**Substitutions in a 90-residue minibinder against an UpxY family transcription antiterminator from Alistipes**

The target site posed a problem of dense positive charge interrupted by small greasy patches. One target strand carried Arg46, Arg47, Arg48, Arg50 and Arg51 in near succession, broken by Ile49, with Tyr38 on a neighboring strand. Beside it lay a helix presenting Leu19, Gln20, Leu23, Asn26 and Arg27, then a loop with Arg29, Ile30 and Arg31; Lys108 stood apart. A binder had to answer the charge while still burying nonpolar surface. UpxY proteins are relatives of the transcription factor NusG.

Target sequence: MSNANRFWYVLQTSFHRELQIQLQLNRMRIRSFIPMHYEETTESGRRRIRRKPAVHNLIFVRISPVWLQKIKTAKLIPAKCMYDKTTQMPLIVPDKQMDDFIALTEGKFEDVLLIDPSTEELERGDMVRITSGMFAGIEGEYIRYRSKNRVVVRIEGFAAVATAEVPEAYIEKISAEAHPVGSPV

Starting design, the first reference: MEKKVVTLKSSKGYVLDLYAEKEGDGWFVETIDIYEEDDREIPLFVVYLGVSYKEGDDLYEDVVEYEEIYGQPDFSEKEDLDKLLKKLNQ

A model of the two together, with the target as the first chain:
Amino acid sequence: MSNANRFWYVLQTSFHRELQIQLQLNRMRIRSFIPMHYEETTESGRRRIRRKPAVHNLIFVRISPVWLQKIKTAKLIPAKCMYDKTTQMPLIVPDKQMDDFIALTEGKFEDVLLIDPSTEELERGDMVRITSGMFAGIEGEYIRYRSKNRVVVRIEGFAAVATAEVPEAYIEKISAEAHPVGSPV
Amino acid sequence: MEKKVVTLKSSKGYVLDLYAEKEGDGWFVETIDIYEEDDREIPLFVVYLGVSYKEGDDLYEDVVEYEEIYGQPDFSEKEDLDKLLKKLNQ
């Protein structure tokens, strides 16, 4: 029984190859996620929903560090792993953050908005947890966006997704207690 | 709303799961999920259609269009997709 830890990593490619890369990853039994958005149109009198990548050339993969190294060293796929500038190690998206991002983007919710941070400037907000309603359990920043108070799950530098409107009564503030600072006695 | 999953083993050895929900006198097809025969845990590829189909419509042409756009392998023949559509409609 394997006890290998798996993490969410960020891969970038070129020439819109993210779906081709996902096929390669699936053949290798590697879980991946590509953020998709939906566009409803009418084509020849028929309703049609088109699905396209929301952020070009972006794919998230859930693999062990050993497998990440094998992919990189053997150049098994035409993509590069993104690095954390501070640690000089592969960037890891925390599981909770990634799970919430996937839940919002795949959940078929109305008035949920994918946001490309390269084209829109988002304010920062308090970190909160949603306690009630259809988005209960989601954590993110409480921000006013497009005239509504929303919770935004931000994958820093790459993507963000905003809930539909969330009343202030449905949130509770949370702290960054993962980085406690000791006080002198 | 009535939902349906229709499964077919293609002539090329893949398993096709078509996901649909009833819409008027036809079926709105969201995806065809494509699997290797021995592994139903992770799909190799997902064809997103997003349109309603009735008996006599051309499912194959839309699948080919999708594959051409995204450069994906051809997982099925026209006859496979005609059968899949027939199963969807009864």
């Amino acid at each position: 029984m394997s006890n290998a830890n798996r993490f969410w990593y960020v891969l970038q490619t070129s020439f819109h190859r993210e779906l081709q890369i996902q096929l390669q990853l699936n053949r290798m039994r590697i879980r991946s996620f590509i953020p998709m958005h939906y566009e409803e149109t009418t084509e020849s009198g028929r309703r049609r929903i088109r699905r396209k990548p929301a952020v070009h050339n972006l794919i998230f993969v859930r693999i062990s560090p050993v497998w990440l190294q094998k992919i990189k060293t053997a150049k098994l796929i035409p993509a590069k792993c993104m690095y954390d500038k501070t640690t000089q190690m592969p960037l890891i998206v925390p599981d909770k953050q990634m799970d919430d991002f996937i839940a919002l983007t795949e959940g078929k919710f109305e008035d949920v908005l994918l946001i490309d941070p390269s084209t829109e400037e988002l304010e920062r907000g308090d970190m909160v947890r949603i306690t009630s309603g259809m988005f209960a359990g989601i954590e993110g920043e409480y921000i006013r966006y497009r005239s509504k108070n929303r919770v935004v799950v931000r994958i820093e530098g790459f993507a963000a997704v905003a809930t539909a409107e969330v009343p202030e009564a449905y949130i509770e503030k949370i702290s960054a207690e993962a980085h406690p600072v000791g006080s002198p006695v | 709303m009535e939902k349906k999953v229709v499964t077919l083993k293609s002539s090329k050895g893949y398993v096709l799961d078509l996901y649909a929900e009833k819409e008027g006198d036809g079926w709105f097809v969201e995806t065809i999920d494509i699997y290797e025969e021995d592994d139903r845990e992770i799909p190799l590829f997902v064809v997103y259609l997003g349109v309603s189909y009735k008996e006599g419509d051309d499912l194959y042409e839309d699948v080919v269009e999708y594959e051409e756009i995204y450069g994906q392998p051809d997982f099925s023949e026209k006859e496979d997709l005609d059968k899949l559509l027939k199963k969807l409609n009864q």

All structures and outcomes below were computed by a prediction model, not measured, and may not reflect real binding.

1. The first variant combined p.Glu36Asp, p.Tyr66Phe and p.Tyr70Val. In the reference, Glu36 on strand 3 formed a salt bridge with target Arg29, while on helix 1 Tyr70 packed against target Leu19 and Tyr66 only grazed it. Together the substitutions probably impaired binding, and the reference was retained. The model placed the variant without confidence, so no new contacts could be read. Valine offers less surface than tyrosine to cover Leu19, which may have contributed.

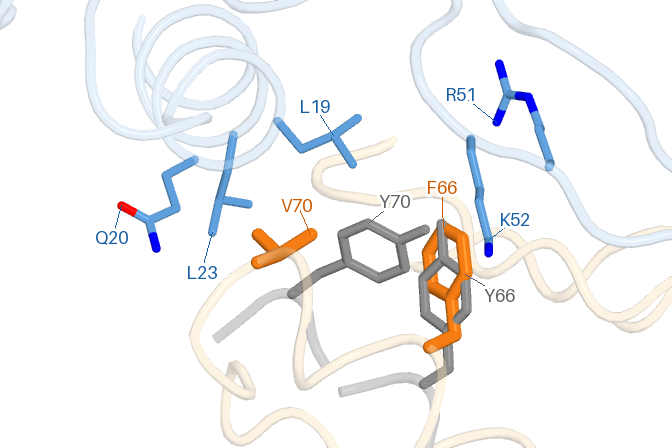
Close-up of p.Tyr70Val and p.Tyr66Phe near target Leu19, Gln20, Leu23, Arg51 and Lys52, with the old side chains gray, the new ones orange and the target residues blue. In every panel, a dashed line is a polar contact in that particular model; only those that persist from model to model count as bonds in the text.

2. The second variant carried p.Glu36Pro, p.Tyr48Phe and p.Gln72Met. Glu36 again held Arg29 by a salt bridge; Tyr48 on strand 4 packed on target Tyr38, Ile49 and Arg51; Gln72, in the loop after helix 1, had no steady contact. With these substitutions, the predicted hold of the binder on the target tightened, and the variant became the reference. Pro36 touched nothing steadily, and the salt bridge from binder Asp62 to Arg48 was also lost. Phe48 kept its predecessor's contacts and added Arg50, while Met72 packed on Leu23. The added nonpolar contact may have outweighed the lost charge pairs, though the three changes were not separated.

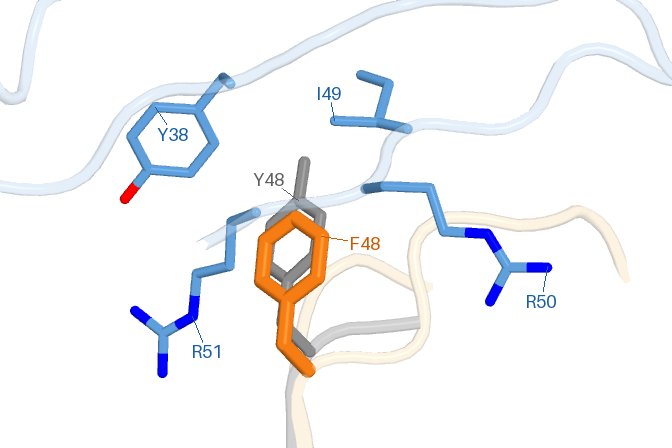
Close-up of p.Tyr48Phe beside target Tyr38, Ile49, Arg50 and Arg51.

3. The next variant joined p.Leu44Ala, p.Val46Ser and p.Val51Ile. Leu44 on strand 4 packed on target Arg27 and made a backbone hydrogen bond to Asn26; Val46 lightly brushed Arg51; Val51 on strand 5 packed on Arg48. The combination was predicted to be strongly unfavorable for binding, leaving the reference in place. No trustworthy pose emerged. Alanine at position 44 would leave less side chain to cover Arg27, a plausible part of the loss.

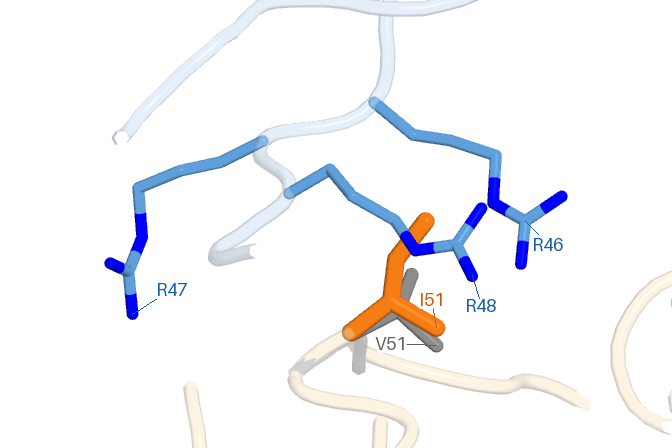
Close-up of p.Val51Ile beside target Arg46, Arg47 and Arg48.

4. Here p.Leu44Gly was paired with p.Tyr70His. Leu44 supplied the Arg27 packing and Asn26 backbone bond described above, and Tyr70 packed on Leu19. Judged against the reference, the variant's predicted hold on the target was much looser, and it was not adopted. The model again gave no reliable placement. Glycine has no side chain with which to cover Arg27, which may explain some of the effect.

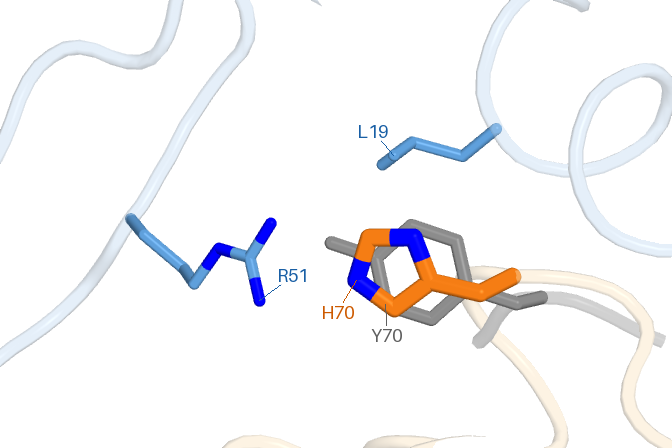
Close-up of p.Tyr70His beside target Leu19 and Arg51.

5. This variant combined p.Phe28Tyr with p.Pro43Gln. Phe28 on strand 3 packed on target Arg47 and Ile49, and Pro43, in the loop before strand 4, made a backbone hydrogen bond to Asn26. The pair probably impaired binding severely, so the reference stood. With no dependable pose, the cause remained open; one possibility is that the added hydroxyl of tyrosine suited the nonpolar contact with Ile49 poorly.

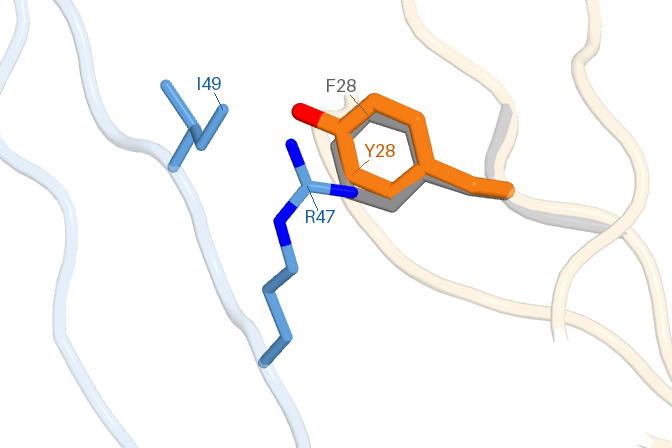
Close-up of p.Phe28Tyr beside target Arg47 and Ile49, with the variant laid onto the earlier design's pose.

6. In the sixth variant, p.Asp39Asn, p.Pro43Gln and p.Val51Ile were introduced. Asp39, a loop residue, both packed on and formed a salt bridge with target Arg29; Pro43 bonded to Asn26 through its backbone; Val51 packed on Arg48. With this set, the predicted hold of the binder on the target loosened greatly, and the reference was kept. Its contacts could not be resolved. Asparagine lacks the negative charge needed to pair with Arg29, a likely but unisolated cost.

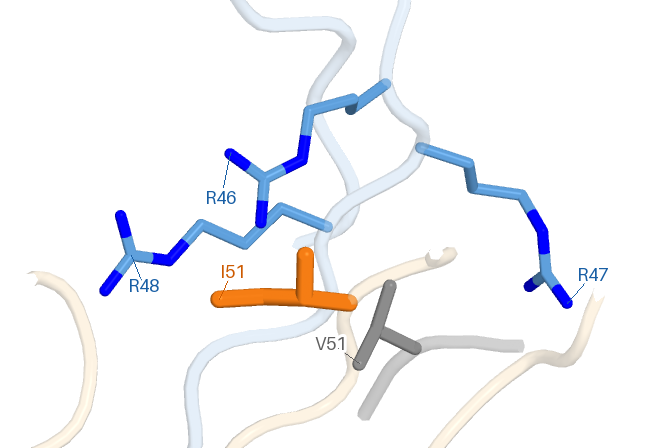
Close-up of p.Val51Ile, from the sixth variant, beside target Arg46, Arg47 and Arg48.

7. Two adjacent loop substitutions, p.Ile42Gln and p.Pro43Tyr, were tested next. Ile42 packed on target Asn26 and Arg29, while Pro43 provided the backbone bond to Asn26. The pair was predicted to be highly unfavorable for binding, and the reference did not change. No confident arrangement was obtained. Polar glutamine may have been a poor replacement for the nonpolar packing of isoleucine.

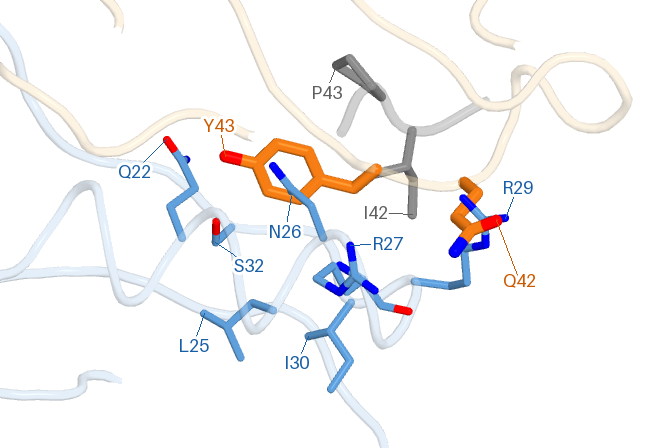
Close-up of p.Ile42Gln and p.Pro43Tyr beside target Gln22, Leu25, Asn26, Arg27, Arg29, Ile30 and Ser32, with the variant laid onto the earlier design's pose.

8. This variant brought together p.Asp39Tyr, p.Phe45Ser and p.Met72Phe. Asp39 packed on and paired with Arg29, Phe45 on strand 4 merely brushed Asn26, and Met72 packed on Leu23. Judged against the reference, the variant's predicted hold was neither firmer nor looser, and the reference was retained. Tyr39 still packed on Arg29 but without a salt bridge, Ser45 grazed Leu23, and Phe72 kept the Leu23 contact. Leu44 lost its backbone bond to Asn26, whereas Ile42 gained packing on Arg31 and Val51 on Arg46. These gains may have offset the losses.

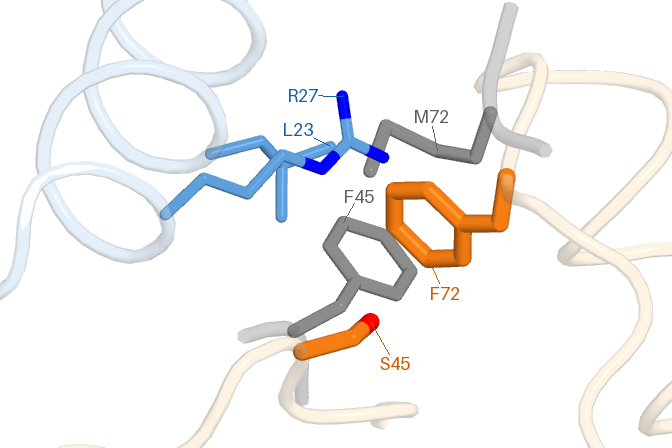
Close-up of p.Met72Phe and p.Phe45Ser beside target Leu23 and Arg27.

9. The ninth variant contained p.Phe28Val, p.Pro36Glu and p.Asp58Pro. Phe28 packed on Arg47 and Ile49; Pro36 on strand 3 and Asp58 in a loop had no steady target contact. This combination probably impaired binding severely, and the reference remained. The pose was too uncertain to interpret, but valine is smaller than phenylalanine and would cover less of Arg47 and Ile49.

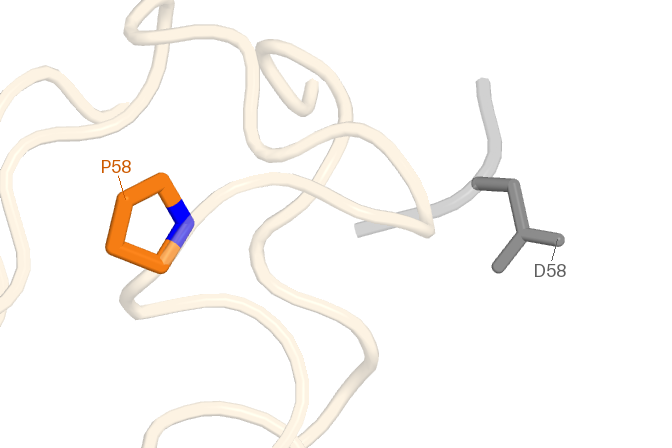
Close-up of p.Asp58Pro, laid onto the earlier design's pose, with no target residue close enough to be drawn.

10. Next came p.Lys12Asn and p.Phe45Leu. Lys12, in a loop, had no steady contact with the target, and Phe45 only skimmed Asn26. With both substitutions, the predicted hold of the binder on the target tightened, and this variant became the reference. Neither Asn12 nor Leu45 made a steady contact. Binder Phe75 now packed on Leu23, but the contacts did not show how the substitutions led to this.

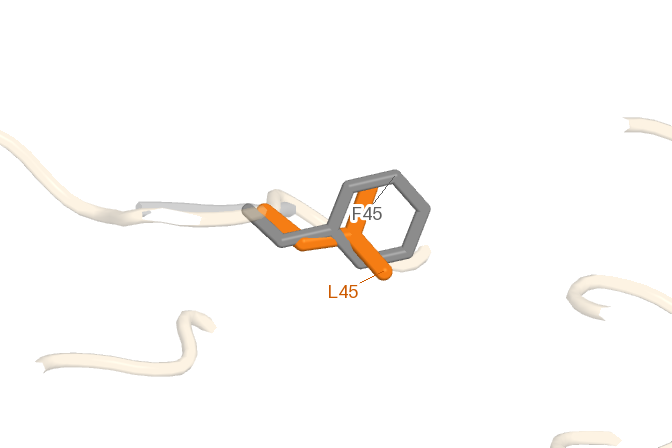
Close-up of p.Phe45Leu, with no target residue close enough to be drawn.

11. Three substitutions on and beside strand 4 followed: p.Leu44Ala, p.Phe48Tyr and p.Leu49Met. Leu44 held Arg27 and Asn26 as before, Phe48 packed on Tyr38, Ile49 and Arg51, and Leu49 made a backbone hydrogen bond to Arg48. The set was predicted to be strongly unfavorable for binding and was not carried forward. No reliable contacts were available. The shorter side chain at position 44 may again have mattered, although its partners confounded the result.

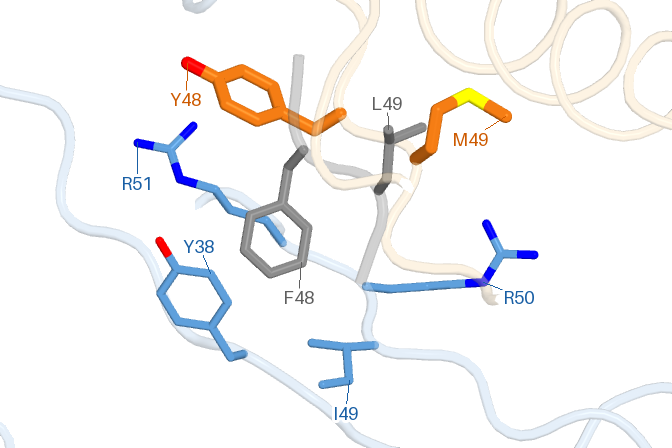
Close-up of p.Phe48Tyr and p.Leu49Met beside target Tyr38, Ile49, Arg50 and Arg51.

12. This variant united p.Glu23Phe, p.Ile42Leu and p.Pro43Phe. Glu23 on strand 2 formed a salt bridge with target Arg47, Ile42 packed on Asn26 and Arg29, and Pro43 made its backbone bond to Asn26. Judged against the reference, the variant's predicted hold was much looser, so the reference stayed. Its pose was not confident. Phenylalanine cannot form a salt bridge with Arg47, a probable contributor.

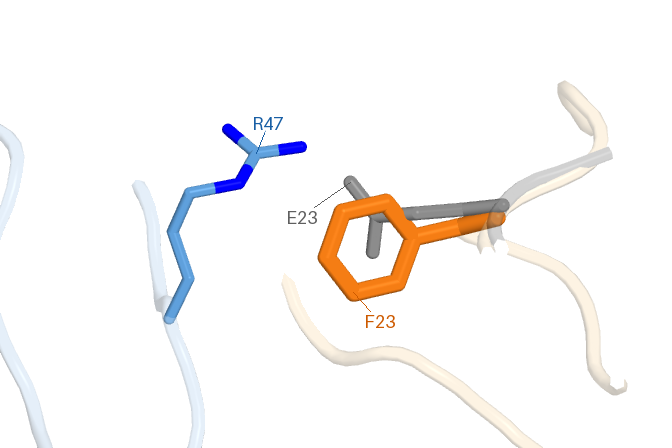
Close-up of p.Glu23Phe beside target Arg47, with the variant laid onto the earlier design's pose.

13. Here p.Tyr70Asn accompanied p.Phe75Tyr. Tyr70 packed on Leu19, bonded to Gln20 through its backbone and reached the backbone of Arg51 with its side chain; Phe75, a loop residue, packed on Leu23. The pair probably impaired binding, and the reference was kept. Asn70 had no steady contact, Tyr75 just touched Arg27, and Met72 lost Gln20. New contacts from Pro36 to Arg29 and from Ile42 to Arg29 and Ile30 evidently did not compensate. The more polar Tyr75 may have been less suited to Leu23.

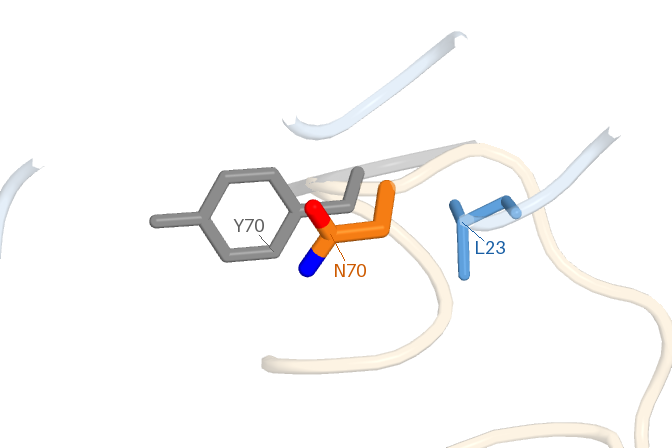
Close-up of p.Tyr70Asn beside target Leu23, with the old binder laid onto the new pose.

14. The substitution p.Tyr70Asn returned, now with p.Gly71Asp and p.Leu85Phe. Tyr70 made the three contacts just described, Gly71 grazed Gln20, and Leu85 on helix 2 had no steady contact. With this combination, the predicted hold of the binder on the target tightened, and the variant became the reference. Asn70 kept only the backbone bond to Gln20, Asp71 still grazed that residue, and Phe85 touched nothing steadily. Ser52 lost its backbone bond to Arg46, but Tyr66 gained a hydrogen bond to Arg51 and Ile42 packed on Ile30. These gains may have helped; no single substitution could be credited.

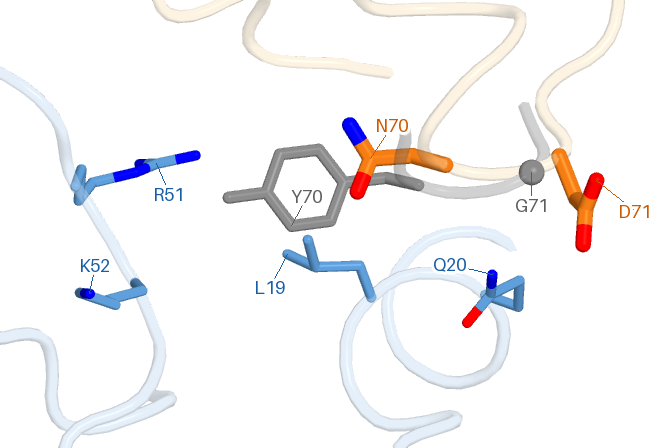
Close-up of p.Tyr70Asn and p.Gly71Asp beside target Leu19, Gln20, Arg51 and Lys52.

15. The next variant carried p.Gly50Ala and p.Asn70Asp. Gly50 on strand 5 shared a backbone-to-backbone hydrogen bond with target Ile49, and Asn70 bonded to Gln20 through its backbone. The pair was predicted to be unfavorable for binding, and the reference was retained. Ala50 preserved its bond and also packed on Ile49, while Asp70 only grazed Gln20. Asp38 gained a salt bridge with Arg29, Leu44 packed on Leu23, and Ser52 formed a backbone bond with Arg47. However, Ile42 lost Ile30, and Met72 lost Leu19 and Gln20; this reduced nonpolar packing may have outweighed the gains.

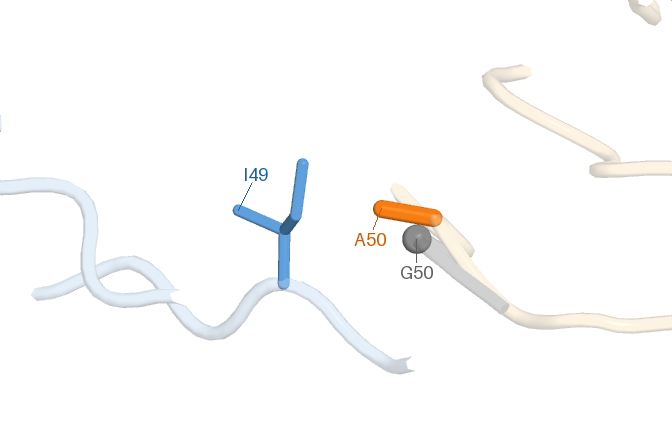
Close-up of p.Gly50Ala beside target Ile49.

16. This variant combined p.Val29Ile, p.Ser52Thr and p.Phe75Tyr. Val29 on strand 3 had no steady contact, Ser52 on strand 5 brushed Arg46 and Arg47, and Phe75 packed on Leu23. Judged against the reference, the variant's predicted hold was much looser, and it was set aside. Ile29 and Thr52 made no steady contacts, and Tyr75 barely met Arg27. Leu44 lost both Asn26 and Arg27, and Asn70 lost Gln20. The loss of nonpolar contact at Leu23 was one likely factor among several.

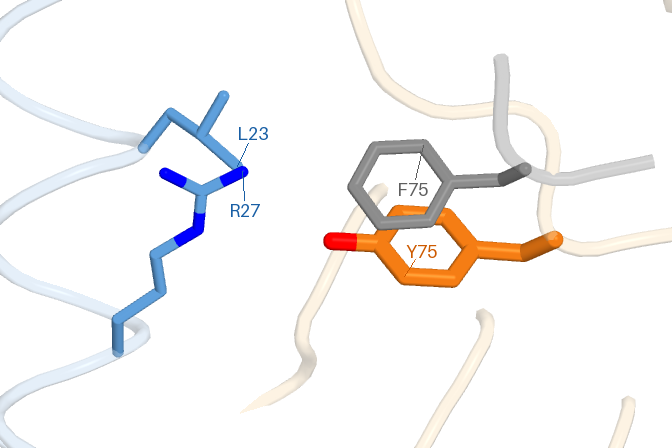
Close-up of p.Phe75Tyr beside target Leu23 and Arg27.

17. Here p.Leu16Phe joined p.Ser52Thr and p.Phe75Tyr. Leu16 on strand 2 had no steady contact; Ser52 and Phe75 had the contacts given in the preceding paragraph. The three together probably impaired binding severely, so the reference stood. Phe16 remained without a steady contact, Thr52 skimmed Arg47 alone, and Tyr75 held nothing steadily. Loss of the Leu23 packing again offered a partial explanation.

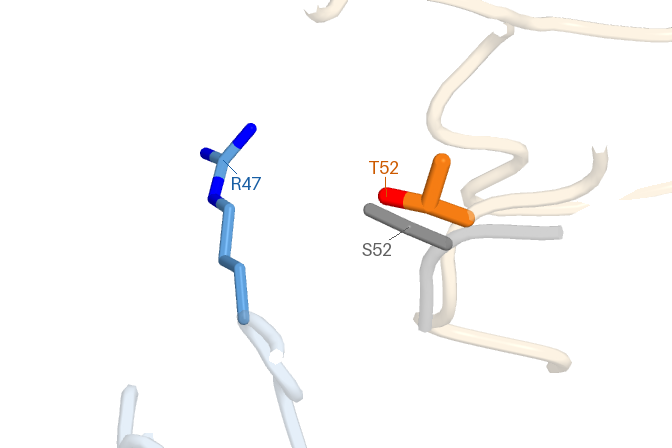
Close-up of p.Ser52Thr beside target Arg47.

18. The last variant contained p.Glu23Gln, p.Glu30Lys and p.Leu44Ala. Glu23 and Glu30, on strands 2 and 3, formed salt bridges with target Arg47 and Lys108 respectively, and Leu44 packed on Arg27 and bonded to Asn26 through its backbone. With these substitutions, the predicted hold of the binder on the target loosened greatly, and the reference was unchanged. Gln23 only brushed Arg47, Lys30 had no steady contact, and Ala44 grazed Leu23 and Asn26. Met72 also lost Gln20. Removing negative charge from a site rich in arginine and lysine was a likely contributor.

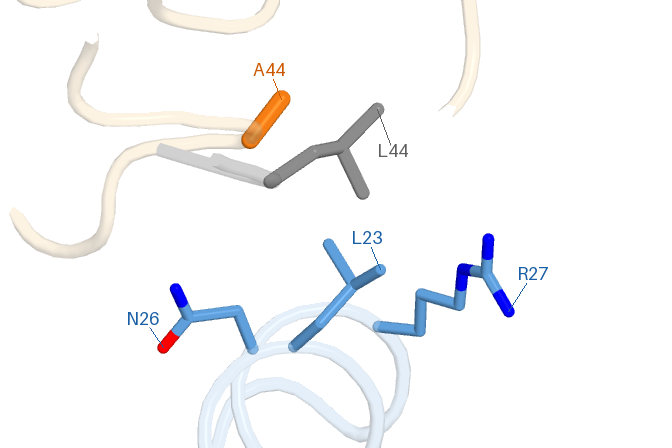
Close-up of p.Leu44Ala beside target Leu23, Asn26 and Arg27.

The overall best was therefore the variant of paragraph 14, predicted to bind far better than the starting design. It carried p.Lys12Asn, p.Glu36Pro, p.Phe45Leu, p.Tyr48Phe, p.Tyr70Asn, p.Gly71Asp, p.Gln72Met and p.Leu85Phe.

Final design: MEKKVVTLKSSNGYVLDLYAEKEGDGWFVETIDIYPEDDREIPLLVVFLGVSYKEGDDLYEDVVEYEEINDMPDFSEKEDLDKLFKKLNQ

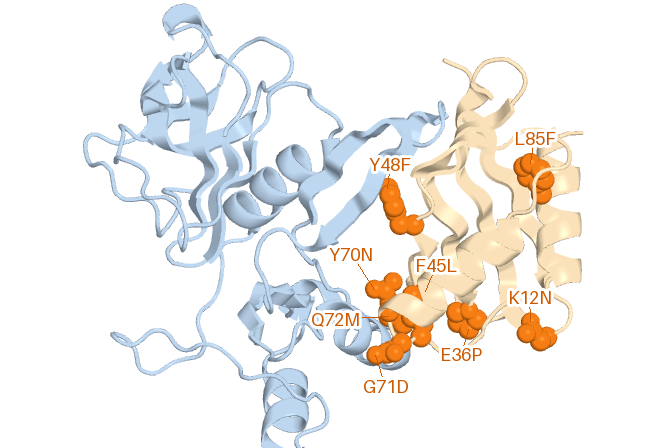
The whole final complex, with the target pale blue, the binder pale orange and the side chains that differ from the start shown as orange spheres.

For this target, the predictions favored acidic side chains facing the basic surface, with nonpolar ones filling the gaps. Glu23 and Glu30 paired with Arg47 and Lys108, and variants that lost these acids fared much worse, always alongside other changes. Asp39 paired with Arg29, but its need was less certain: a variant with tyrosine there held level. The salt bridge from position 36 to Arg29 also proved dispensable in one favorable combination.

Among nonpolar positions, Leu44 had the most consistent support. Every variant that shortened it to alanine or glycine was predicted to be much weaker, whatever its partners. Phe28 against Arg47 and Ile49, Ile42 against the Asn26 to Ile30 stretch, and Phe48 against Tyr38 and Ile49 were best left nonpolar. Met72 and Phe75 covered Leu23; phenylalanine was tolerated at position 72, whereas tyrosine at position 75 appeared only in weaker variants. Pro43 and Val51 were also best retained, since every replacement tried occurred in a much weaker combination. Position 70 was more permissive, with asparagine acceptable in the right company.

The predictions therefore advised against removing acids at positions 23 and 30, placing a positive charge near Lys108, trimming Leu44, or adding polarity over Leu23. Because substitutions were always tested in groups, these remain inferences about positions, not proven single effects.